Swapping side chains on a minibinder for HycA

The starting design is a 67-residue minibinder that sits against its target, the formate hydrogenlyase regulatory protein HycA from Actinomycetes, using two helices and the loops beside them. Every structure and binding outcome here is computed rather than measured.

Target: MRLPDVIPIKYEPDYRTGRIGRHAGGQFFADITGAYQEGVRPGRDWRNQQRIYAVLHLFDEIGHHTGSNLRFTGFRGDSPAAVEAAEQVLSNWLAGLDAVTNCSIGIRPFRVDFDNVVFGLIDETTDDPDEGHGGPWAELYPQRLGFYEPWNGEYDT

Starting design: MREPLEVELVLDEDTGTLRYTLRSGDRVLEGEGRMLKAYLEEVRERLEEARSPERAFRFFRRFLRRQ

Predicted complex (target, then binder):
């Protein structure tokens, strides 16, 4: 079994997908998220290892990734300042979009490598019984939100 | 969360062994696994924020496999 070509993502205000929808140019996914660079295994001082990013992914109307704006604004240990900076950056980026409506979206898997951090919606489907999820699986990075059958836009948590 | 989710996570920091019990009504997920202390705080927060017990169980199973 394999992923559908287009993966629905449910708009859920006040949860993890509260800043997604459509604009004049297509679809968007916005977030503020923590991330670790590839190869980092967080230790006791993980708050000084977890980076805060403002994230805006852009897509056309049929879900192809067309670009991303990504900005590191500080470490988790620098919060609330790092998060506030990310909010301001993201607010400025969203202000640049016309005709914004928050709603569920449908996008295709994509991957962006930035700052040695992986961003995107990645096919994690596997037949390995030790690694599998009992079916096709798409995962949003770096947030690690999992999407699965019946593809109604819901994710784990 | 509409249905209650009871969560008990006990980490032995010396061995990295996590004993866990997640319960919602008749559904129980319990056992032992591996977890870095660095992730325990995040896991507790995500379980508390889950919109349903099913979403919490899916998250937790996935997280344990990746440890």
């Amino acid at each position: 079994m394999r992923l559908p070509d287009v993966i629905p993502i449910k708009y859920e205000p006040d949860y993890r997908t509260g800043r997604i929808g459509r604009h004049a140019g297509g679809q968007f996914f916005a977030d503020i998220t923590g991330a670790y660079q590839e190869g980092v295994r967080p230790g006791r001082d993980w708050r000084n290892q977890q980076r805060i990013y403002a994230v805006l992914h852009l897509f056309d109307e049929i879900g192809h990734h067309t670009g991303s704006n990504l900005r590191f604004t500080g470490f988790r240990g620098d919060s609330p300042a790092a998060v506030e900076a990310a909010e301001q950056v993201l607010s400025n980026w969203l202000a640049g979009l016309d005709a914004v409506t928050n709603c569920s979206i449908g996008i295709r898997p994509f991957r962006v490598d930035f700052d040695n951090v992986v961003f995107g919606l990645i096919d994690e489907t596997t037949d390995d019984p030790d690694e599998g999820h009992g079916g096709p699986w798409a995962e949003l990075y770096p947030q690690r939100l999992g999407f699965y059958e019946p593809w109604n836009g819901e994710y784990d948590t | 969360m509409r249905e209650p989710l009871e969560v008990e996570l006990v980490l032995d920091e010396d061995t990295g062994t996590l004993r866990y019990t997640l319960r919602s009504g008749d559904r129980v997920l319990e056992g032992e696994g591996r977890m870095l202390k660095a992730y325990l705080e995040e896991v507790r927060e995500r379980l508390e924020e889950a919109r349903s017990p099913e979403r919490a169980f899916r998250f937790f199973r996935r997280f344990l496999r990746r440890q």

The binder's L36, A38 and Y39 lie along the target's stretch from R41 to W46. Its second helix presents a row of arginines, with R55, R58 and R62 near the target's acidic E12, E139 and D156. Each new design is made from, and compared with, the best so far, called the reference. Swaps always name binder residues.

Judged against the starting reference, R58→Y confers greatly diminished predicted binding. The binder's R58, on the second helix, lies against the target's Y148 and D156, and with tyrosine there the complex cannot be modelled reliably. A positive charge beside that aspartate is probably worth more than a ring.

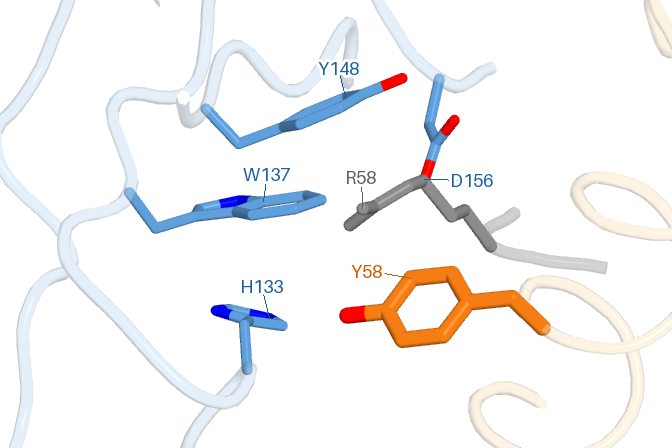
R58→Y near the target's Y148 and D156, with the old side chain gray, the new one orange and target residues blue. These views use one predicted model apiece and draw its polar contacts as dashes; some don't hold up in repeat predictions, and the text doesn't count them.

With R46→M, the binder is predicted to hold the target about as tightly as the reference does. R46, on the binder's first helix, hydrogen bonds to the backbone of the target's Q143, R144 and T157, but also sits near the like-charged R16. Methionine only grazes R16 and T157, and the binder's E49 loses its salt bridge to R16. Lost bonds and relieved repulsion may cancel here. The swap is not kept.

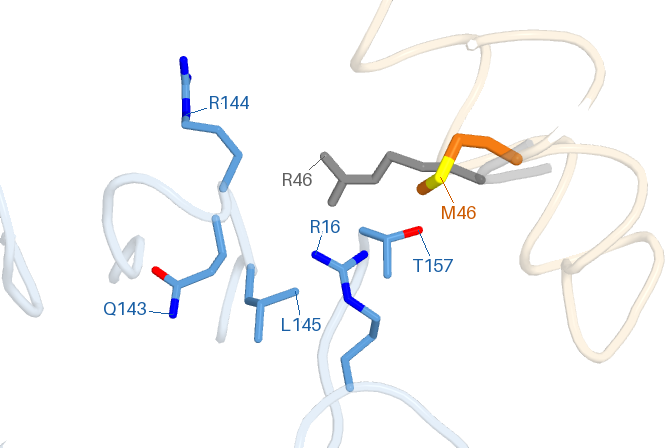
R46→M beside the target's R16, Q143, R144 and T157.

The R62→F variant shows sharply reduced binding in the model. The binder's R62 forms salt bridges with the target's E139 and D156, hydrogen bonds to the backbone of R144, and rests against H133 and W137. Phenylalanine can supply none of the polar contacts, which may be why the variant has no dependable placement.

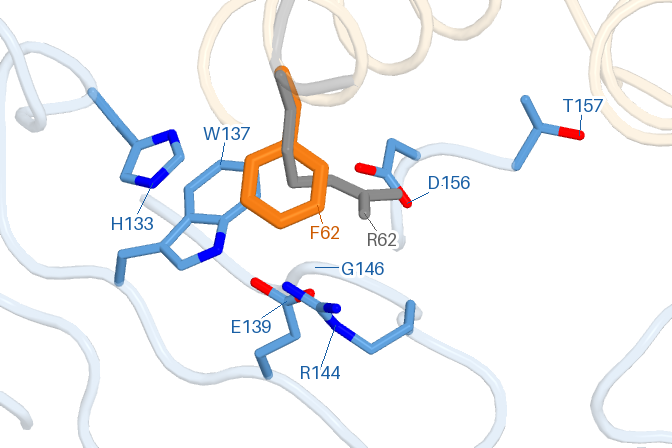
R62→F laid onto the earlier design's pose, among the target's W137, E139, R144 and D156.

The binder bearing R55→Y/R58→N is predicted to underperform the reference badly. In the reference, the binder's R55 pairs with the target's E12, hydrogen bonds to the backbone of Y155 and, like R58, touches D156. The variant's position is uncertain. Removing two positive charges from this acidic patch is a plausible cause, though this design cannot divide the blame.

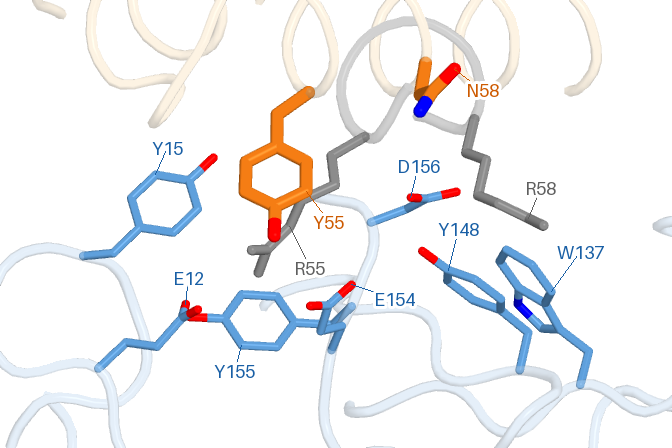
R55→Y/R58→N near the target's E12, Y148, Y155 and D156.

Set against the reference, R58→F/R65→S brings a large drop in predicted binding. It replaces the arginine beside the target's Y148 and D156, along with the one that hydrogen bonds to the backbone of G132. No trustworthy arrangement emerges. That fits the earlier trouble with a ring at position 58, but the serine could contribute too.

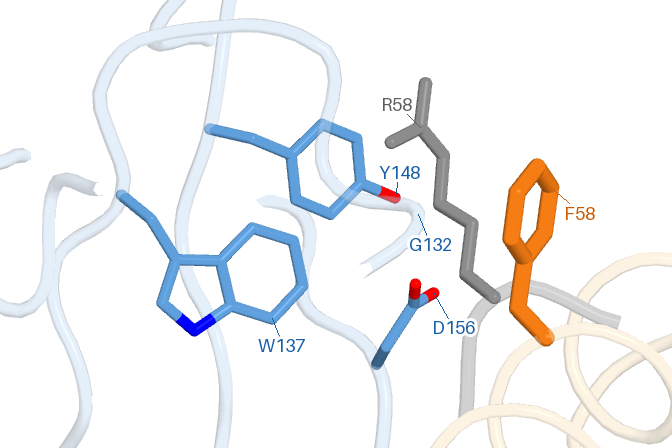
R58→F with the target's W137, Y148 and D156.

Next is A38→I, and the result is a looser predicted binder than the reference. A38, on the binder's first helix, tucks against the target's P42 and W46. The model cannot settle on a placement with isoleucine, perhaps because a branched side chain is too bulky for so close an approach.

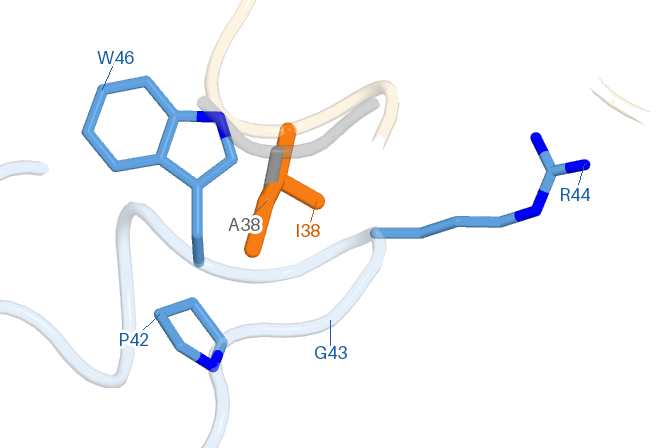
A38→I laid onto the earlier design's pose, beside the target's P42 and W46.

The F59→I variant shows reduced predicted binding. The ring of the binder's F59 lies against the target's D156 and T157, and the variant's pose is unreliable. Isoleucine is also hydrophobic, so the ring's size or flat shape may be what matters, either to the target or to the binder's own fold.

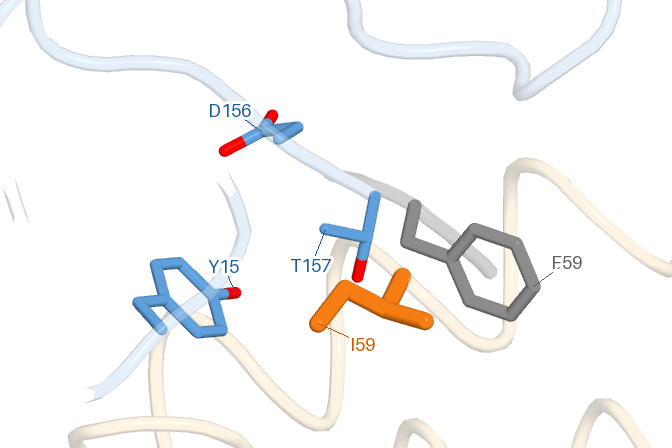
F59→I near the target's Y15, D156 and T157.

The binder carrying R55→Y alone underperforms the reference in the prediction. Tyrosine cannot reproduce the salt bridge to the target's E12, and the complex is again poorly defined. The loss is smaller than with R55→Y/R58→N, suggesting that the asparagine had a cost of its own.

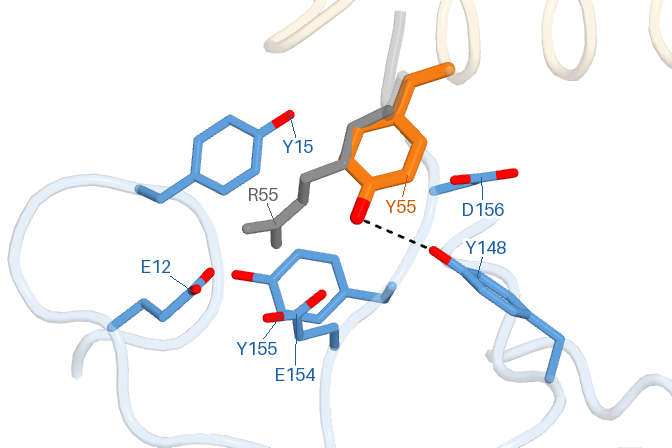
R55→Y among the target's E12, Y15, Y155 and D156.

Compared with the reference, R44→V/R51→P confers greatly improved predicted binding. The binder's position 44, on the first helix, makes no lasting target contact with either residue. In the loop between the helices, proline gives up R51's hydrogen bonds to the backbone of the target's P13 and D14 but still leans on Y15, which the binder's R55 now touches too. The binder's E49 and R66 lose their salt bridges to R16 and E139, and F59 leaves T157.

Those contacts hardly explain the gain. Proline may stiffen the loop ahead of the second helix, but neither swap is isolated here. Both go into the new reference.

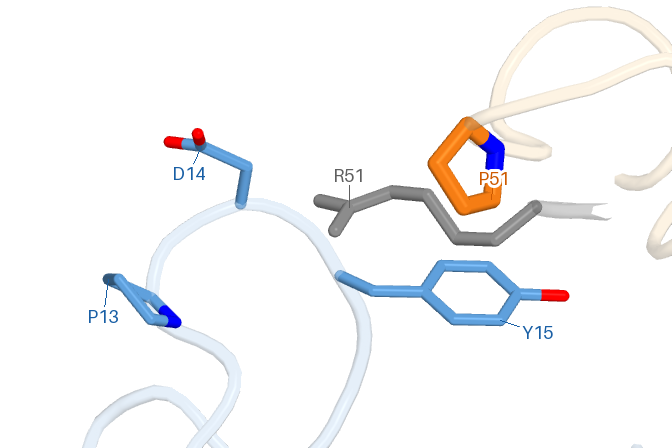
R51→P beside the target's P13, D14 and Y15.

With E49→S/R58→Y, the binder is expected to be far looser than the new reference. The binder's E49 only brushes the target's Y15, whereas R58 now has a hydrogen bond to Y148 and a salt bridge to D156. The variant cannot be placed with confidence. R58→Y was costly by itself, making it the likelier cause.

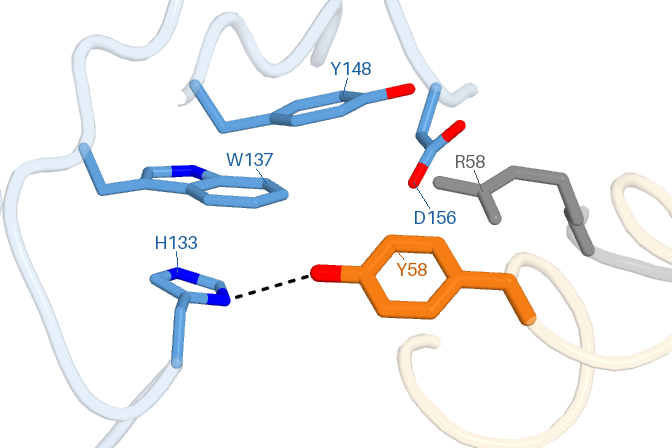
R58→Y near the target's W137, Y148 and D156.

The Y39→F variant shows improved predicted binding. On the binder's first helix, tyrosine touched the target's P42, while phenylalanine reaches both P42 and W46. Dropping the hydroxyl probably lets the ring settle better against these nonpolar side chains. The binder's L36 now meets the target's G43, A38 shifts its side-chain contact from W46 to R44, and R62 gains a hydrogen bond to the backbone of D156, while R66 stops resting on the target's R144. This design becomes the reference.

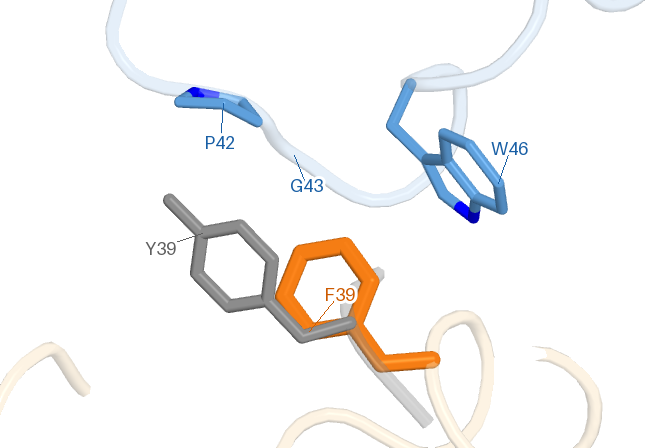
Y39→F beside the target's P42, G43 and W46.

The binder bearing R62→Y falls far short of the reference in the model. Tyrosine lies against the target's W137, D156 and T157 and hydrogen bonds to E139. Gone, however, are arginine's salt bridge to E139 and its hydrogen bonds to the backbone of R144, D156 and T157. As with phenylalanine, a ring seems a poor substitute for a charged group that can donate hydrogen bonds in several directions.

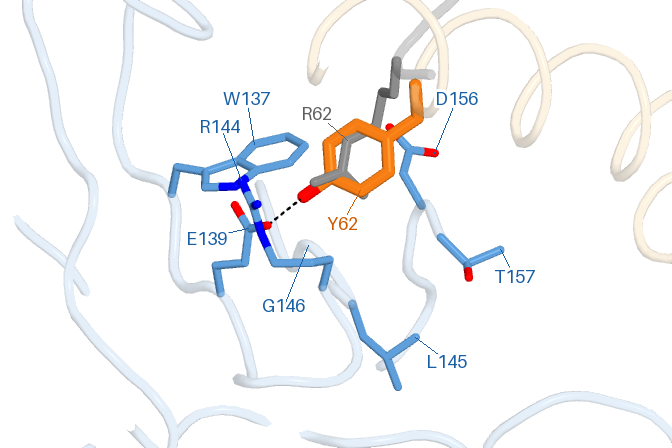
R62→Y among the target's W137, E139, R144, D156 and T157.

Relative to the reference, T17→S/P51→R greatly diminishes predicted binding. Position 17, on a binder strand, has no regular target contact before or after. The restored arginine still touches the target's Y15, but the binder's R55 and R62 lose their hydrogen bonds to the backbone of Y155 and D156. Proline may help position the second helix, although an effect of the serine cannot be excluded.

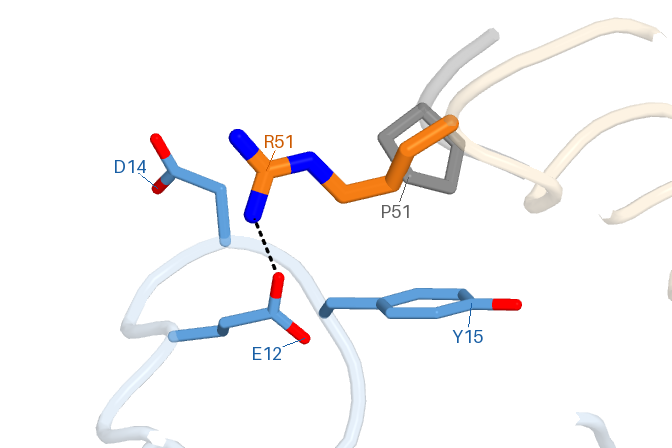
P51→R near the target's E12, D14 and Y15.

R66→V gives a much looser predicted binder than the reference. Near the end of the binder's second helix, R66 sits close to the target's like-charged R144, so removing it might have seemed helpful. Valine makes no persistent contact, and the binder's R62 no longer rests on D156. The contacts do not account for so large a loss, though valine's poor fit in helices may play a part.

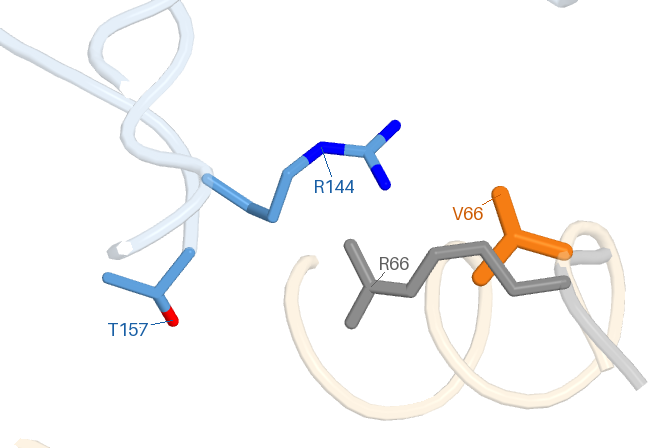
R66→V near the target's R144 and T157.

The A50→Y/R65→D variant shows strongly reduced predicted binding. In the reference, the binder's A50 only skims the target's Y15, and R65 skims G132 and H133. The variant has no reliable pose to inspect. Tyrosine could crowd the loop, or aspartate could be unwelcome on a helix facing acidic residues, and the two cannot be separated.

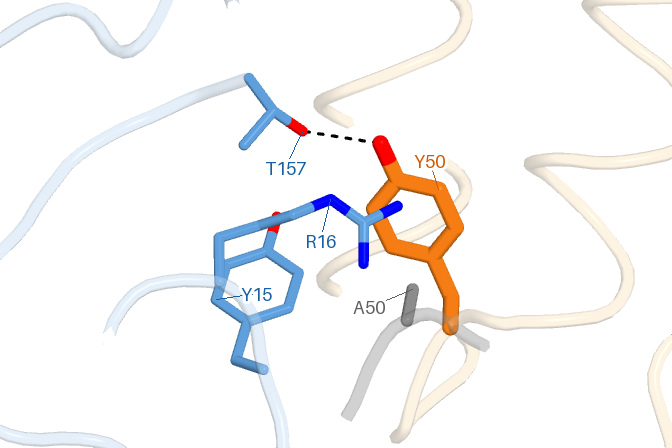
A50→Y near the target's Y15, R16 and T157.

The binder bearing F39→Y/P51→R is predicted to trail the reference by a wide margin. Tyrosine loses the contact with the target's W46, and the neighboring contacts gained with phenylalanine disappear, even as R51 forms a salt bridge with E12. This design differs from the start only by R44→V, so that swap alone is not enough to match the reference. Nor does the added salt bridge rescue it.

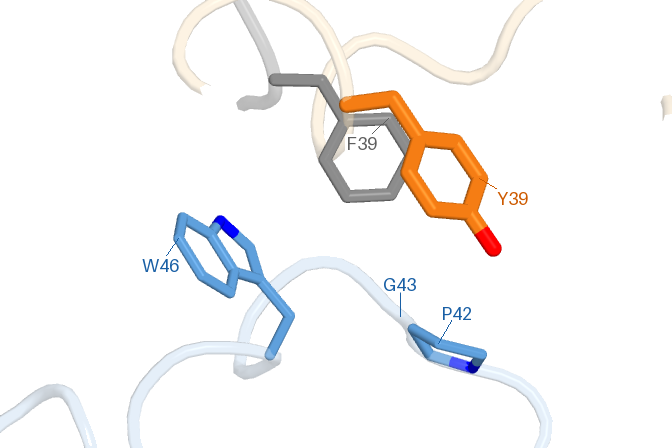
F39→Y beside the target's P42, G43 and W46.

Against the reference, E42→V/P51→F confers much weaker predicted binding. On the binder's first helix, valine touches the target's W46 just as glutamate did. Phenylalanine at 51, however, loses contact with Y15, and the binder's R55 loses its hydrogen bond to the backbone of Y155. This again hints that proline suits the loop, with the caveat that a second swap is present.

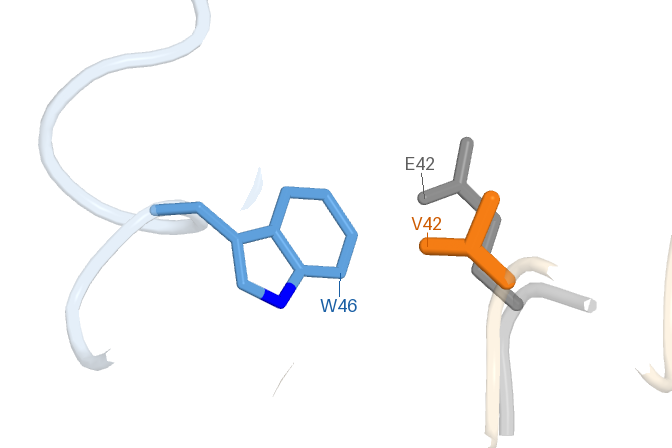
E42→V beside the target's W46.

R46→M, now made in the current reference, yields a far looser predicted binder. The binder's R46 is notable here only for sitting near the target's like-charged R16, yet with methionine the placement becomes uncertain. The contacts do not explain this. The same swap was neutral in the starting design, so tolerance in one background need not carry over to another.

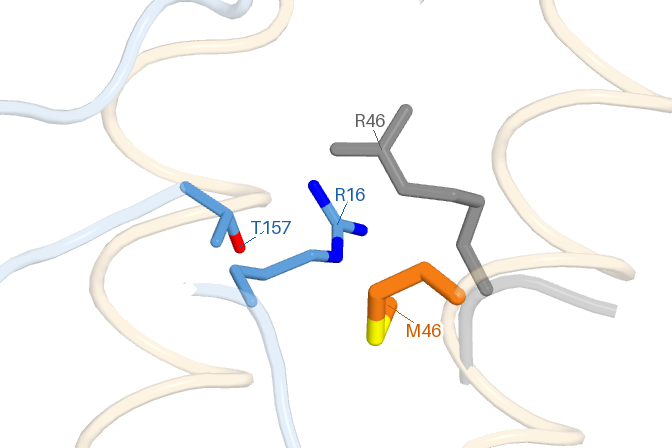
R46→M near the target's R16 and T157.

The L36→V variant shows reduced binding in the prediction. From the loop before the binder's first helix, leucine reaches the target's G43, and the shorter valine apparently cannot. The binder's A38 also loses touch with the target's R44, and R62 loses its hydrogen bond to the backbone of D156, suggesting that this small contact helps seat the whole binder.

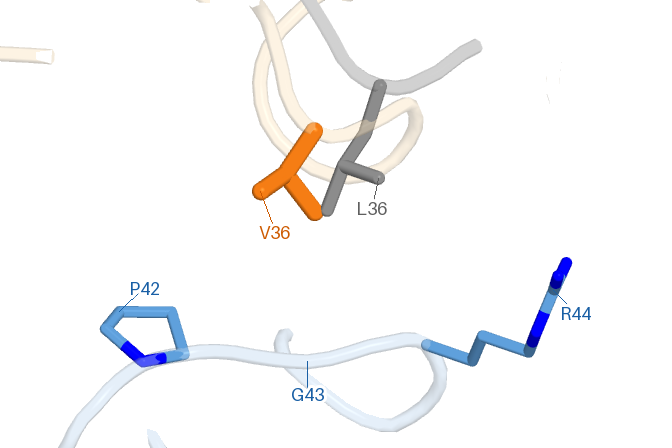
L36→V beside the target's P42, G43 and R44.

The best design overall carries Y39→F/R44→V/R51→P. It is predicted to bind far better than the start, and its interface is modelled with confidence.

Final design: MREPLEVELVLDEDTGTLRYTLRSGDRVLEGEGRMLKAFLEEVVERLEEAPSPERAFRFFRRFLRRQ

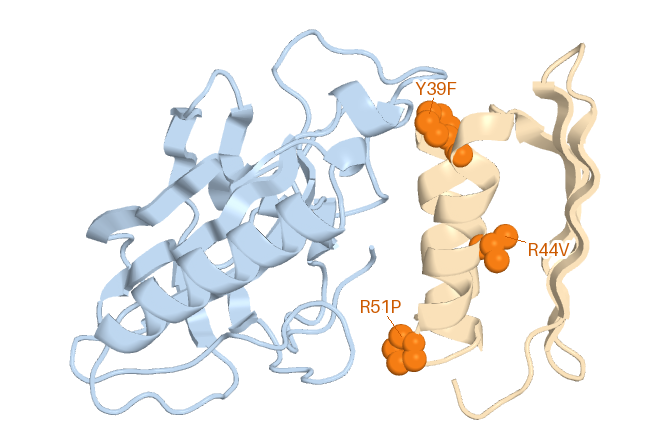
The whole final complex, with the target pale blue, the binder pale orange and side chains that differ from the start as orange spheres.

The predictions favor a binder that meets HycA with two kinds of chemistry. Against the target's stretch from P42 to W46, they favor a close nonpolar fit: leucine's reach at binder position 36, a small alanine at 38 and a ring without a hydroxyl at 39. The binder's E41 forms a salt bridge with the target's R47 alongside, though it was never varied. Against the acidic patch, they favor arginines at 55, 58 and 62, pairing with the target's E12, D156 and E139 respectively and hydrogen bonding to nearby groups. Between these regions, proline at 51 beside the target's Y15 appears helpful, although it arrived with valine at 44 and was never tested alone.

The models argue against aromatic replacements for those three arginines, against isoleucine at 38 or 59, and against shortening the leucine at 36. They also favor keeping the binder's R46 and R66 in this design, since replacing either brings a large predicted loss despite the positive target residues close by.